# Designing a minibinder for a Cryobacterium NTP pyrophosphohydrolase

The target is an NTP pyrophosphohydrolase from Cryobacterium, possibly a single domain of it.

Target sequence: MTAVTASDLRGRTHITSRALTRLIRVLSAEALTVSADQVTVGLTDAAGRLAVHVRAPIGITSLSATRSWPDPHSDGTVLQRTERARQHIRLETGRLTGTDVAHVIVQVSGATINPEGRRLL

Starting binder: SDFLNPERILKLFKRHGEFSPESFKRPSPNRAEAYLRFGDRILIFFFRKIDGEWELFDVEPRPAQ

Predicted structure:
Amino acid sequence: MTAVTASDLRGRTHITSRALTRLIRVLSAEALTVSADQVTVGLTDAAGRLAVHVRAPIGITSLSATRSWPDPHSDGTVLQRTERARQHIRLETGRLTGTDVAHVIVQVSGATINPEGRRLL
Amino acid sequence: SDFLNPERILKLFKRHGEFSPESFKRPSPNRAEAYLRFGDRILIFFFRKIDGEWELFDVEPRPAQ
């Protein structure tokens, strides 16, 4: 039988740290509702697994579209949102890249006010 | 061929989200692009072939049209 070429890499695509960093910046920006250029990502090796450090502000919607703070439909406190962001980044990084992620640390450096776009008032 | 097919590499990668066959471009024999819908944007995965092996070397978001 004619063999199909198989490599020892067996179903893995190599991924550069640059590509991984850029993906994590996008995931973090979405999860924290900030611009990707406000996100700093560090990658380290943790015993053969990926350790991720994210430093970024967290986005807050403007008062013009919300009731009292916290909003009853909000994602919760900053701590709760940060924990959800941490889990989201870990899960999606693994799902999208196949990388074995040991842990993700999210360091919230502050808050930024997101405009909701212009509304007719 | 099979080993020049980024779709095969993405399947072996196996942790990508949903996409369709229109989600691939081949700008050159050594370059490929995969498009993955992610929320309100599209992630463009950039692949290059080096020494006979494919690697993912960049990811870029753009707004969904």

All structures and binding effects described here are computed, and none has been measured.

## The binder's sheet

Step 1 makes Phe19Val, Asp40Ser and Leu56Thr in the starting binder, and together they are predicted to improve binding. Thr56, on the fourth strand, keeps the leucine's backbone hydrogen bonds to target His14 and Thr16 and its packing against Ile15, but loses Ala19. Threonine is branched near the backbone, which generally suits a strand. Val19 has no stable contact, and Ser40 only grazes the target. The binder shifts, giving its Arg41 a salt bridge to target Glu30. No single mutation can be credited, and all three enter the parent sequence, the design on which the next step builds.

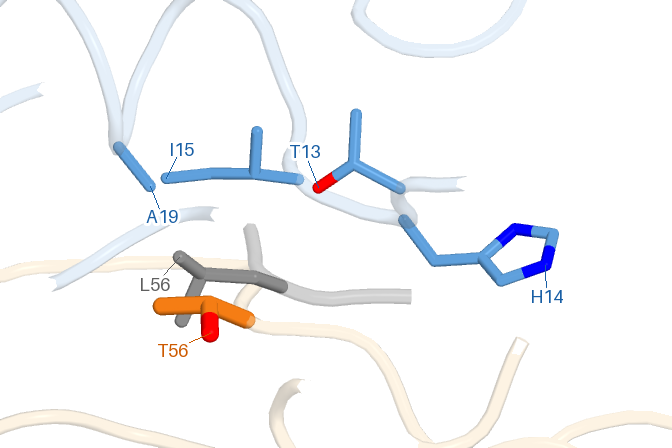
Leu56Thr near target His14, Ile15 and Ala19, with the old side chain gray, the new one orange and target residues blue. Only one of the repeated predictions is pictured each time, with dashes for its possible hydrogen bonds; the text counts only contacts that most of the models share.

In step 2, Ser1Gln and Leu43Phe send computed binding sharply down. Ser1 has no stable contact in the parent sequence, whereas Leu43, on the third strand, rests against target Val26. An aromatic ring may be too bulky there, but the variant cannot be placed reliably on the target, so this is a guess. Neither mutation is kept.

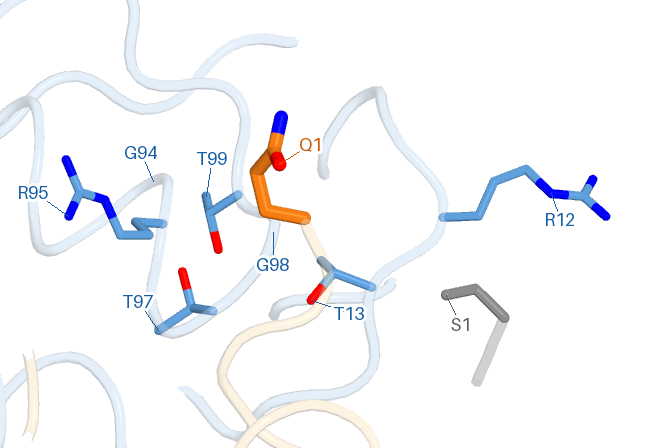
Ser1Gln, overlaid on the earlier design's pose, near target Arg12, Thr13 and Arg95.

## The surface around target Glu30

Step 3 pairs Phe38Tyr with Gly39Arg, and computed binding goes up. On the second strand, Tyr38 preserves the ring's packing against target Leu27 and Glu30 and adds a hydrogen bond to His88, the kind of contact a hydroxyl makes possible. In the adjoining loop, glycine only brushes target Glu30, while arginine lies against it and hydrogen bonds to its backbone. Either could contribute, and both are carried forward.

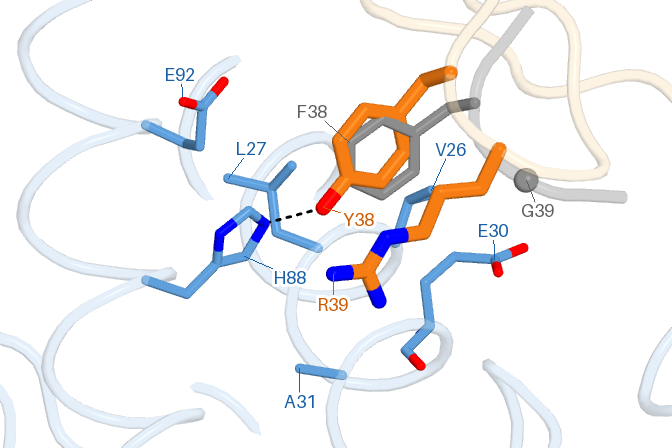
Phe38Tyr and Gly39Arg beside target Leu27, Glu30 and His88.

Leu36Phe, Arg41Gln and Phe45Asp, combined in step 4, are predicted to impair binding severely. Leu36 packs against target Leu96 and Phe45 against target Leu23, and neither replacement holds a stable contact. Gln41 hydrogen bonds to target Glu30 but gives up arginine's salt bridge and its packing on Val26. Lost hydrophobic contact is a likely cause, especially as a charged aspartate is a poor partner for leucine. The parent sequence stands.

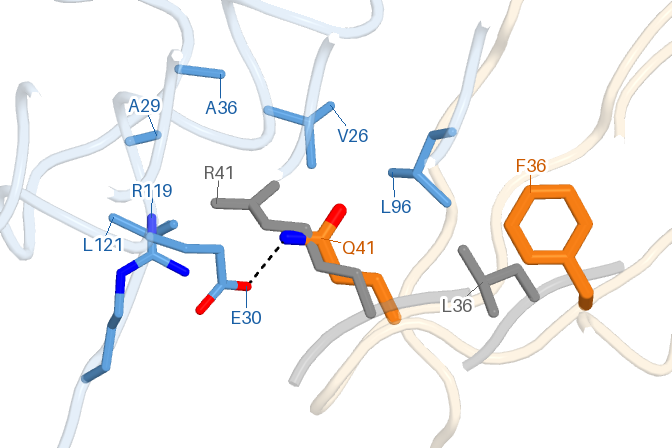
Arg41Gln and Leu36Phe among target Val26, Glu30 and Leu96.

Step 5 introduces Glu18Asn, Leu36Ile and Arg41Leu, which are predicted to improve binding. The contacts do not readily explain why. Leu41 packs against target Glu30 without the salt bridge, Ile36 has only a light hold on target Leu96, and Asn18 just reaches target Arg95. The binder shifts and loses several other contacts, although its Tyr38 now packs against target His88. The Arg41 salt bridge is evidently dispensable in this setting. This variant becomes the parent sequence.

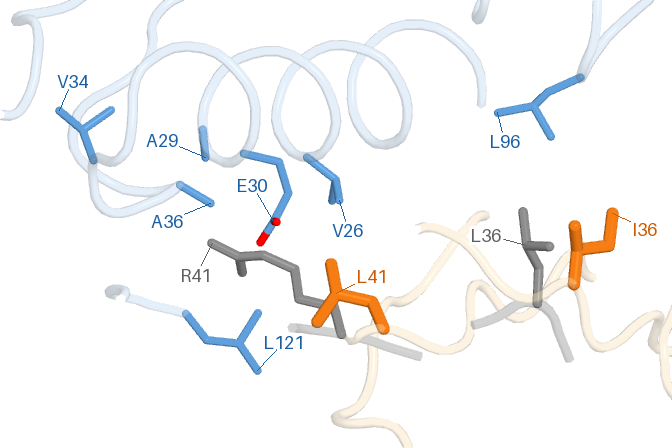
Arg41Leu and Leu36Ile with target Val26, Glu30 and Leu96.

With Leu41Ala, Phe45Tyr and Phe57Ile in step 6, computed binding falls steeply. Alanine no longer packs against target Glu30, and Tyr45 trades packing on target Leu23 for a hydrogen bond to the backbone of Leu96. Ile57 gains a backbone hydrogen bond to target Thr16, but binder Tyr38 moves from packing on target Glu30 and His88 toward Glu92 and Leu96. The new hydrogen bonds apparently fail to make up for the disturbed packing, and the mutations are dropped.

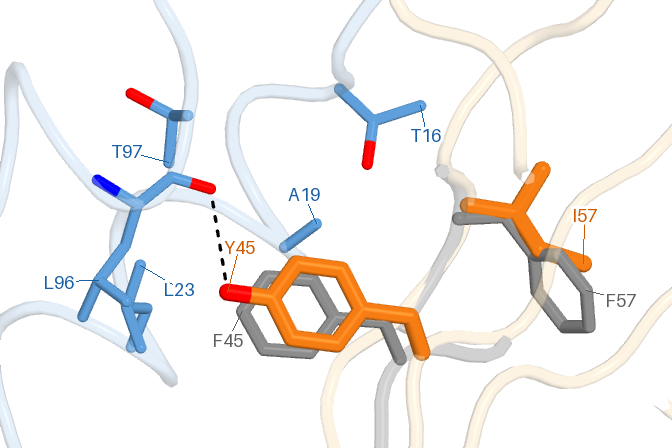
Phe57Ile and Phe45Tyr near target Thr16, Leu23 and Leu96.

## The strands facing target His14 to Val26

Step 7 tests Arg48Ile with Phe57Leu, and the pair is predicted to impair binding greatly. Both original residues touch the target only lightly. Ile48 loses contact, while Leu57 makes a backbone hydrogen bond to target Thr16. The more telling changes may lie elsewhere: as the binder shifts, its Phe45 leaves target Leu23 and its Tyr38 stops packing on target His88, just as in step 6. The parent sequence is retained.

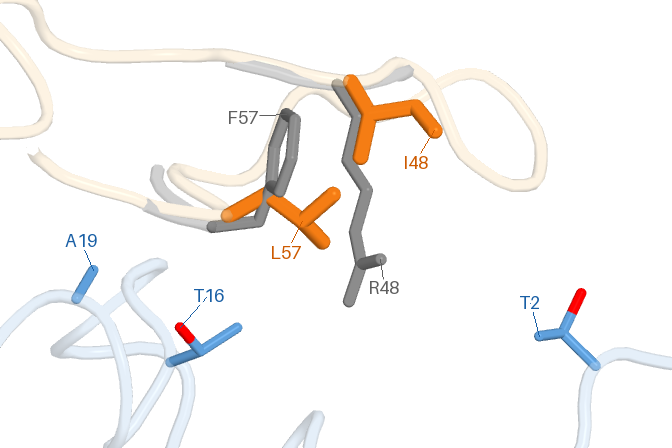
Phe57Leu and Arg48Ile near target Thr16 and Ala19.

Computed binding also drops heavily in step 8, which makes Leu41Asp and Val59Tyr. No reliable pose emerges, so only the old contacts offer clues. Aspartate would put a negative charge beside target Glu30, and tyrosine would need far more room than Val59 occupies against target Ala19 and Leu23. Repulsion and crowding are both plausible, and neither mutation is adopted.

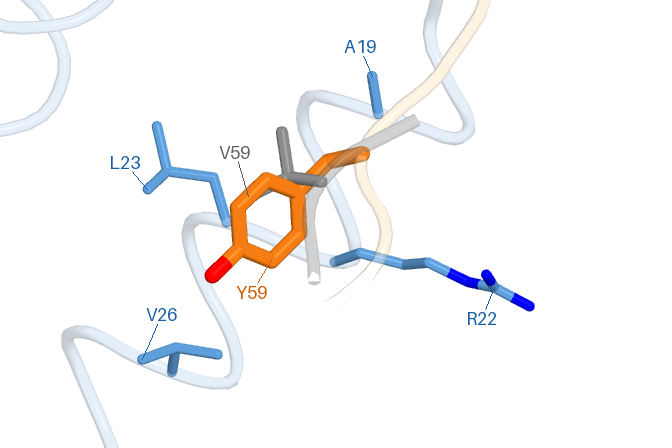
Val59Tyr, superposed on the earlier design's pose, beside target Ala19, Arg22, Leu23 and Val26.

Arg15Leu and Phe57Thr, in step 9, leave computed binding essentially unchanged. Leu15 loses arginine's faint contacts with target His14 and Thr97. Thr57 packs against target Thr16 and hydrogen bonds to it through the backbone. That bond also appears with isoleucine and leucine in much poorer variants, so it says little about the outcome by itself. The parent sequence stays as it is.

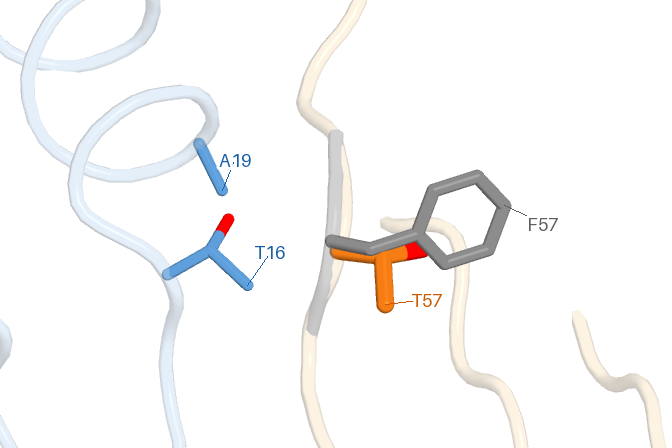
Phe57Thr next to target Thr16 and Ala19.

Step 10 makes Arg15Ile and Glu55Asp, with no appreciable effect on predicted binding. Ile15 merely skims target Arg95. Asp55 keeps glutamate's charge on a shorter side chain and packs against target His14, which glutamate only brushes. These modest changes at the rim seem to matter little, and they are not carried forward.

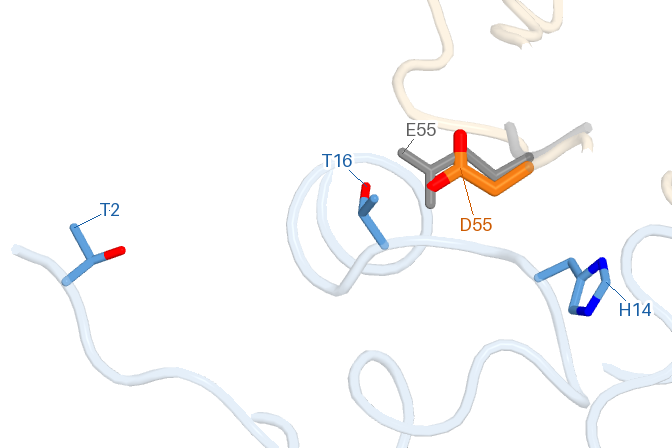
Glu55Asp beside target His14 and Thr16.

The step 11 mutations, Leu41Trp, Glu55Ala and Asp58Met, are predicted to impair binding markedly. Trp41 packs against target Val26 and Glu30 and hydrogen bonds to the latter, and Ala55 contacts target His14. Met58 lies against target Arg18 and Arg22 but cannot form aspartate's salt bridges with them. Removing two negative charges near these arginines may cost more than the added packing returns, though the bulky tryptophan could also be responsible. All three are discarded.

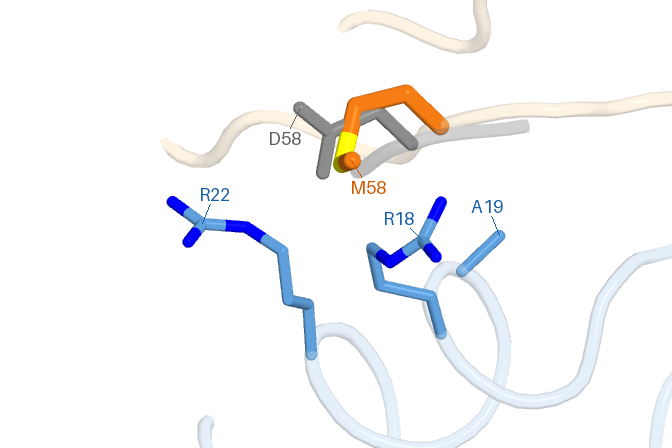
Asp58Met facing target Arg18, Ala19 and Arg22.

In step 12, His16Leu and Leu43Tyr bring a large fall in computed binding, and the variant has no trustworthy pose. In the parent sequence, His16 lightly touches target Arg95 and Gly98, and Leu43 sits close to target Leu23, Val26 and Leu96. As in step 2, a ring at position 43 accompanies the loss of a clear pose. This suggests limited room, although neither step tests it alone. The parent sequence is unchanged.

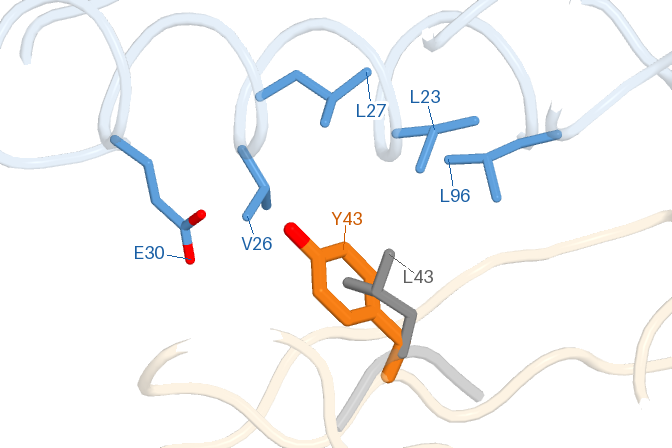
Leu43Tyr among target Leu23, Val26, Leu27 and Leu96.

Step 13 combines Phe57His with Asp58Trp, and computed binding holds about level. His57 touches the target as lightly as phenylalanine does. Trp58 replaces the salt bridges with packing against target Arg18 and Arg22, and aromatic rings generally pair well with arginine. Meanwhile binder Glu60 takes up a salt bridge to target Arg22, and binder Trp54 forms a backbone hydrogen bond with target His14. Such compensation may explain why losing Asp58 is tolerated here, unlike in step 11. The mutations are not kept.

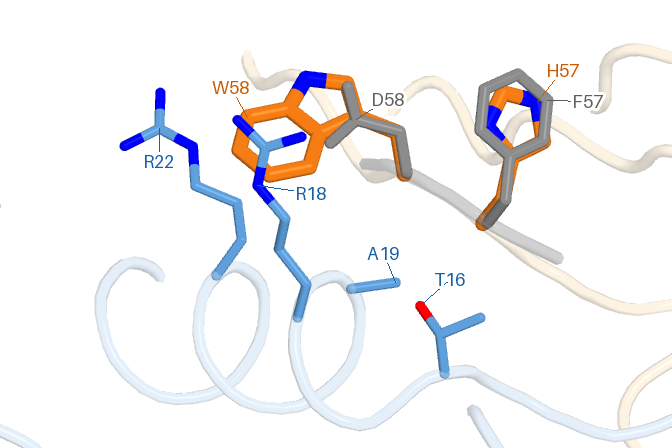
Asp58Trp and Phe57His near target Thr16, Arg18 and Arg22.

## The loops facing target His88 and Leu96

Arg15Tyr and Arg39Phe, made in step 14, are predicted to improve binding. Where Arg15 makes only glancing contacts, Tyr15 packs against target Leu96 and hydrogen bonds to its backbone, which neither leucine nor isoleucine does at this position. Phe39 gives up the hydrogen bond to target Glu30 but packs against both Glu30 and His88. Binder Lys14 and His16 also settle against target His14. The rings appear to extend the packed surface, and both join the parent sequence.

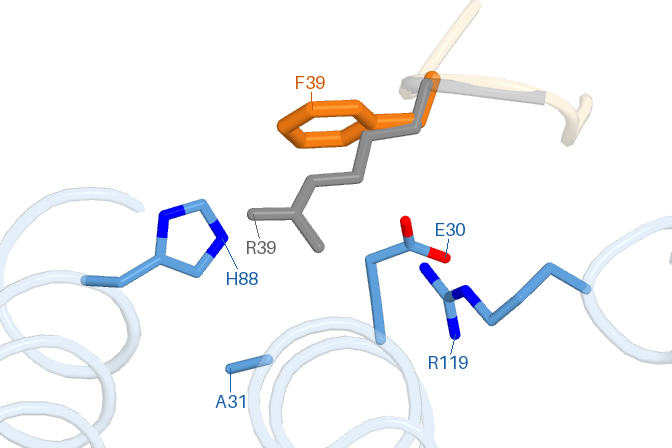
Arg39Phe beside target Glu30 and His88.

Computed binding goes down in step 15, with Tyr15Trp, Glu55Lys and Phe57Val. Trp15 loses the hydrogen bond to target Leu96 and hardly touches it, and binder Val19 comes away from target Arg95. Lys55 spreads along target Thr13 to Thr16, and Val57 adds packing on Thr16, yet these gains do not rescue the variant. Tyrosine's particular shape and hydroxyl may matter more than ring size. The parent sequence remains in place.

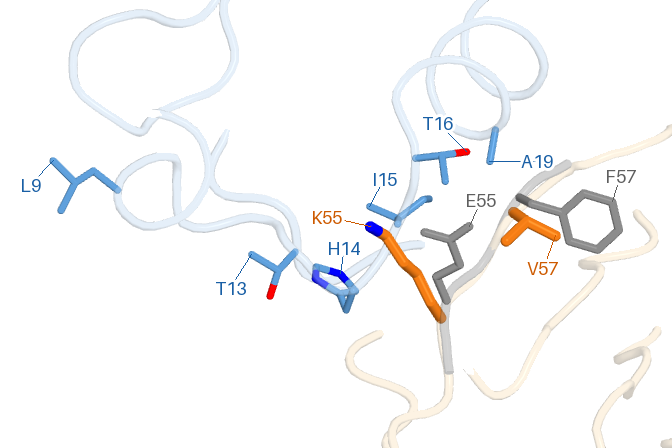
Glu55Lys and Phe57Val along target Thr13, His14, Ile15 and Thr16.

Step 16 makes Val19Lys and Tyr38Asn, which are predicted to impair binding substantially. Tyr38 packs against target Leu27, Glu30, His88 and Glu92 and hydrogen bonds to His88, whereas the small asparagine offers just a hydrogen bond to Glu92. Lys19 loses valine's packing on target Arg95, perhaps because like charges repel. The missing ring is the larger structural loss, although its effect is not isolated. Both mutations are set aside.

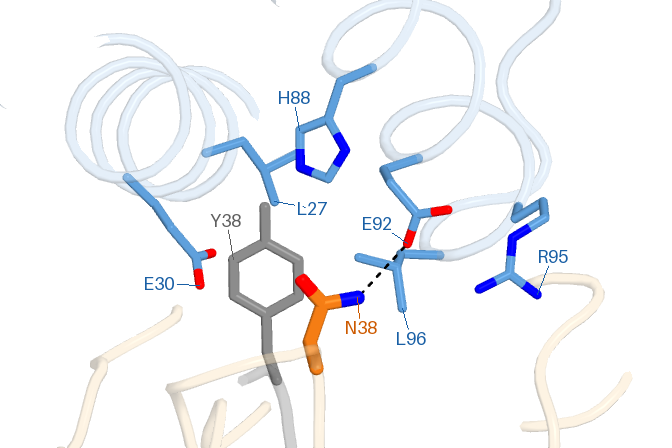
Tyr38Asn surrounded by target Leu27, Glu30, His88 and Glu92.

In step 17, Tyr15Arg, His16Asn and Phe39Arg lower computed binding. Arg15 and Asn16 make no stable contacts, so the packing against target Leu96 and His14 at these positions disappears. Arg39 regains its hydrogen bond to the backbone of target Glu30 but does not pack on His88. This reversal of step 14 is consistent with a benefit from the rings, though His16Asn may share the blame. The parent sequence is kept.

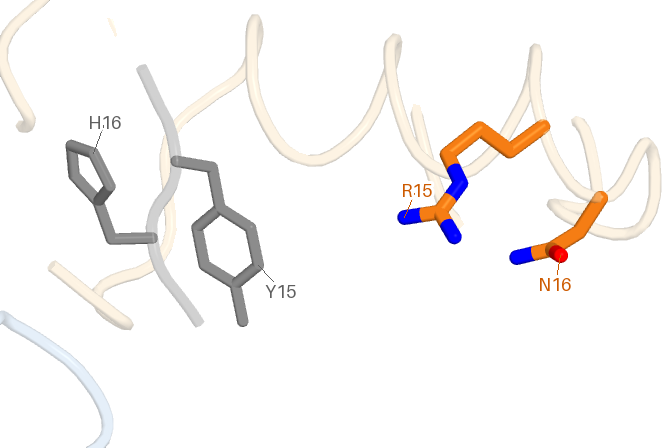
His16Asn and Tyr15Arg, with the old binder overlaid on the new pose and no target residue near enough to be drawn.

## What this target wants from a binder

The best design comes from step 14. It has a confidently modelled interface and is predicted to bind far better than the starting binder. It carries Arg15Tyr, Glu18Asn, Phe19Val, Leu36Ile, Phe38Tyr, Gly39Phe, Asp40Ser, Arg41Leu and Leu56Thr.

Final binder: SDFLNPERILKLFKYHGNVSPESFKRPSPNRAEAYIRYFSLILIFFFRKIDGEWETFDVEPRPAQ

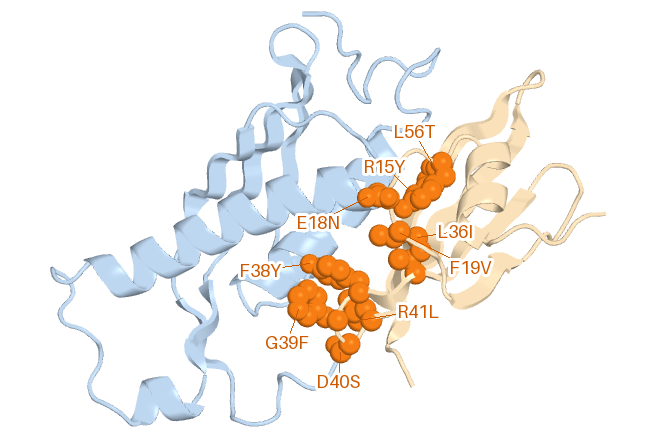
The final complex, with the target pale blue, the binder pale orange and side chains that differ from the start as orange spheres.

The predictions favor a binder strand that pairs with the target backbone at His14 and Thr16, here through Thr56. Further along it, they favor compact Val59 against target Ala19 and Leu23, Pro61 against target Val26, and an acid at position 58 facing target Arg18 and Arg22. Tryptophan is tolerated at 58 in a variant where a nearby acid supplies a salt bridge.

Across the target's helices, the predictions favor aromatic packing: binder Phe45 on Leu23, Tyr38 among Leu27, Glu30, His88 and Glu92, Phe39 on Glu30 and His88, and Tyr15 on Leu96. Both tyrosines also make hydrogen bonds. At the edges, binder Val19 packs on target Arg95, Asn18 bonds to it through the backbone, and a medium-sized hydrophobic residue, leucine, suits position 41.

The predictions argue against rings at binder positions 43 and 59, an acid at 41 or 45, and a small polar residue at 38. Since every step changes several residues, these preferences are inferences. Overall, they favor preserving existing packing over trading it for a new hydrogen bond.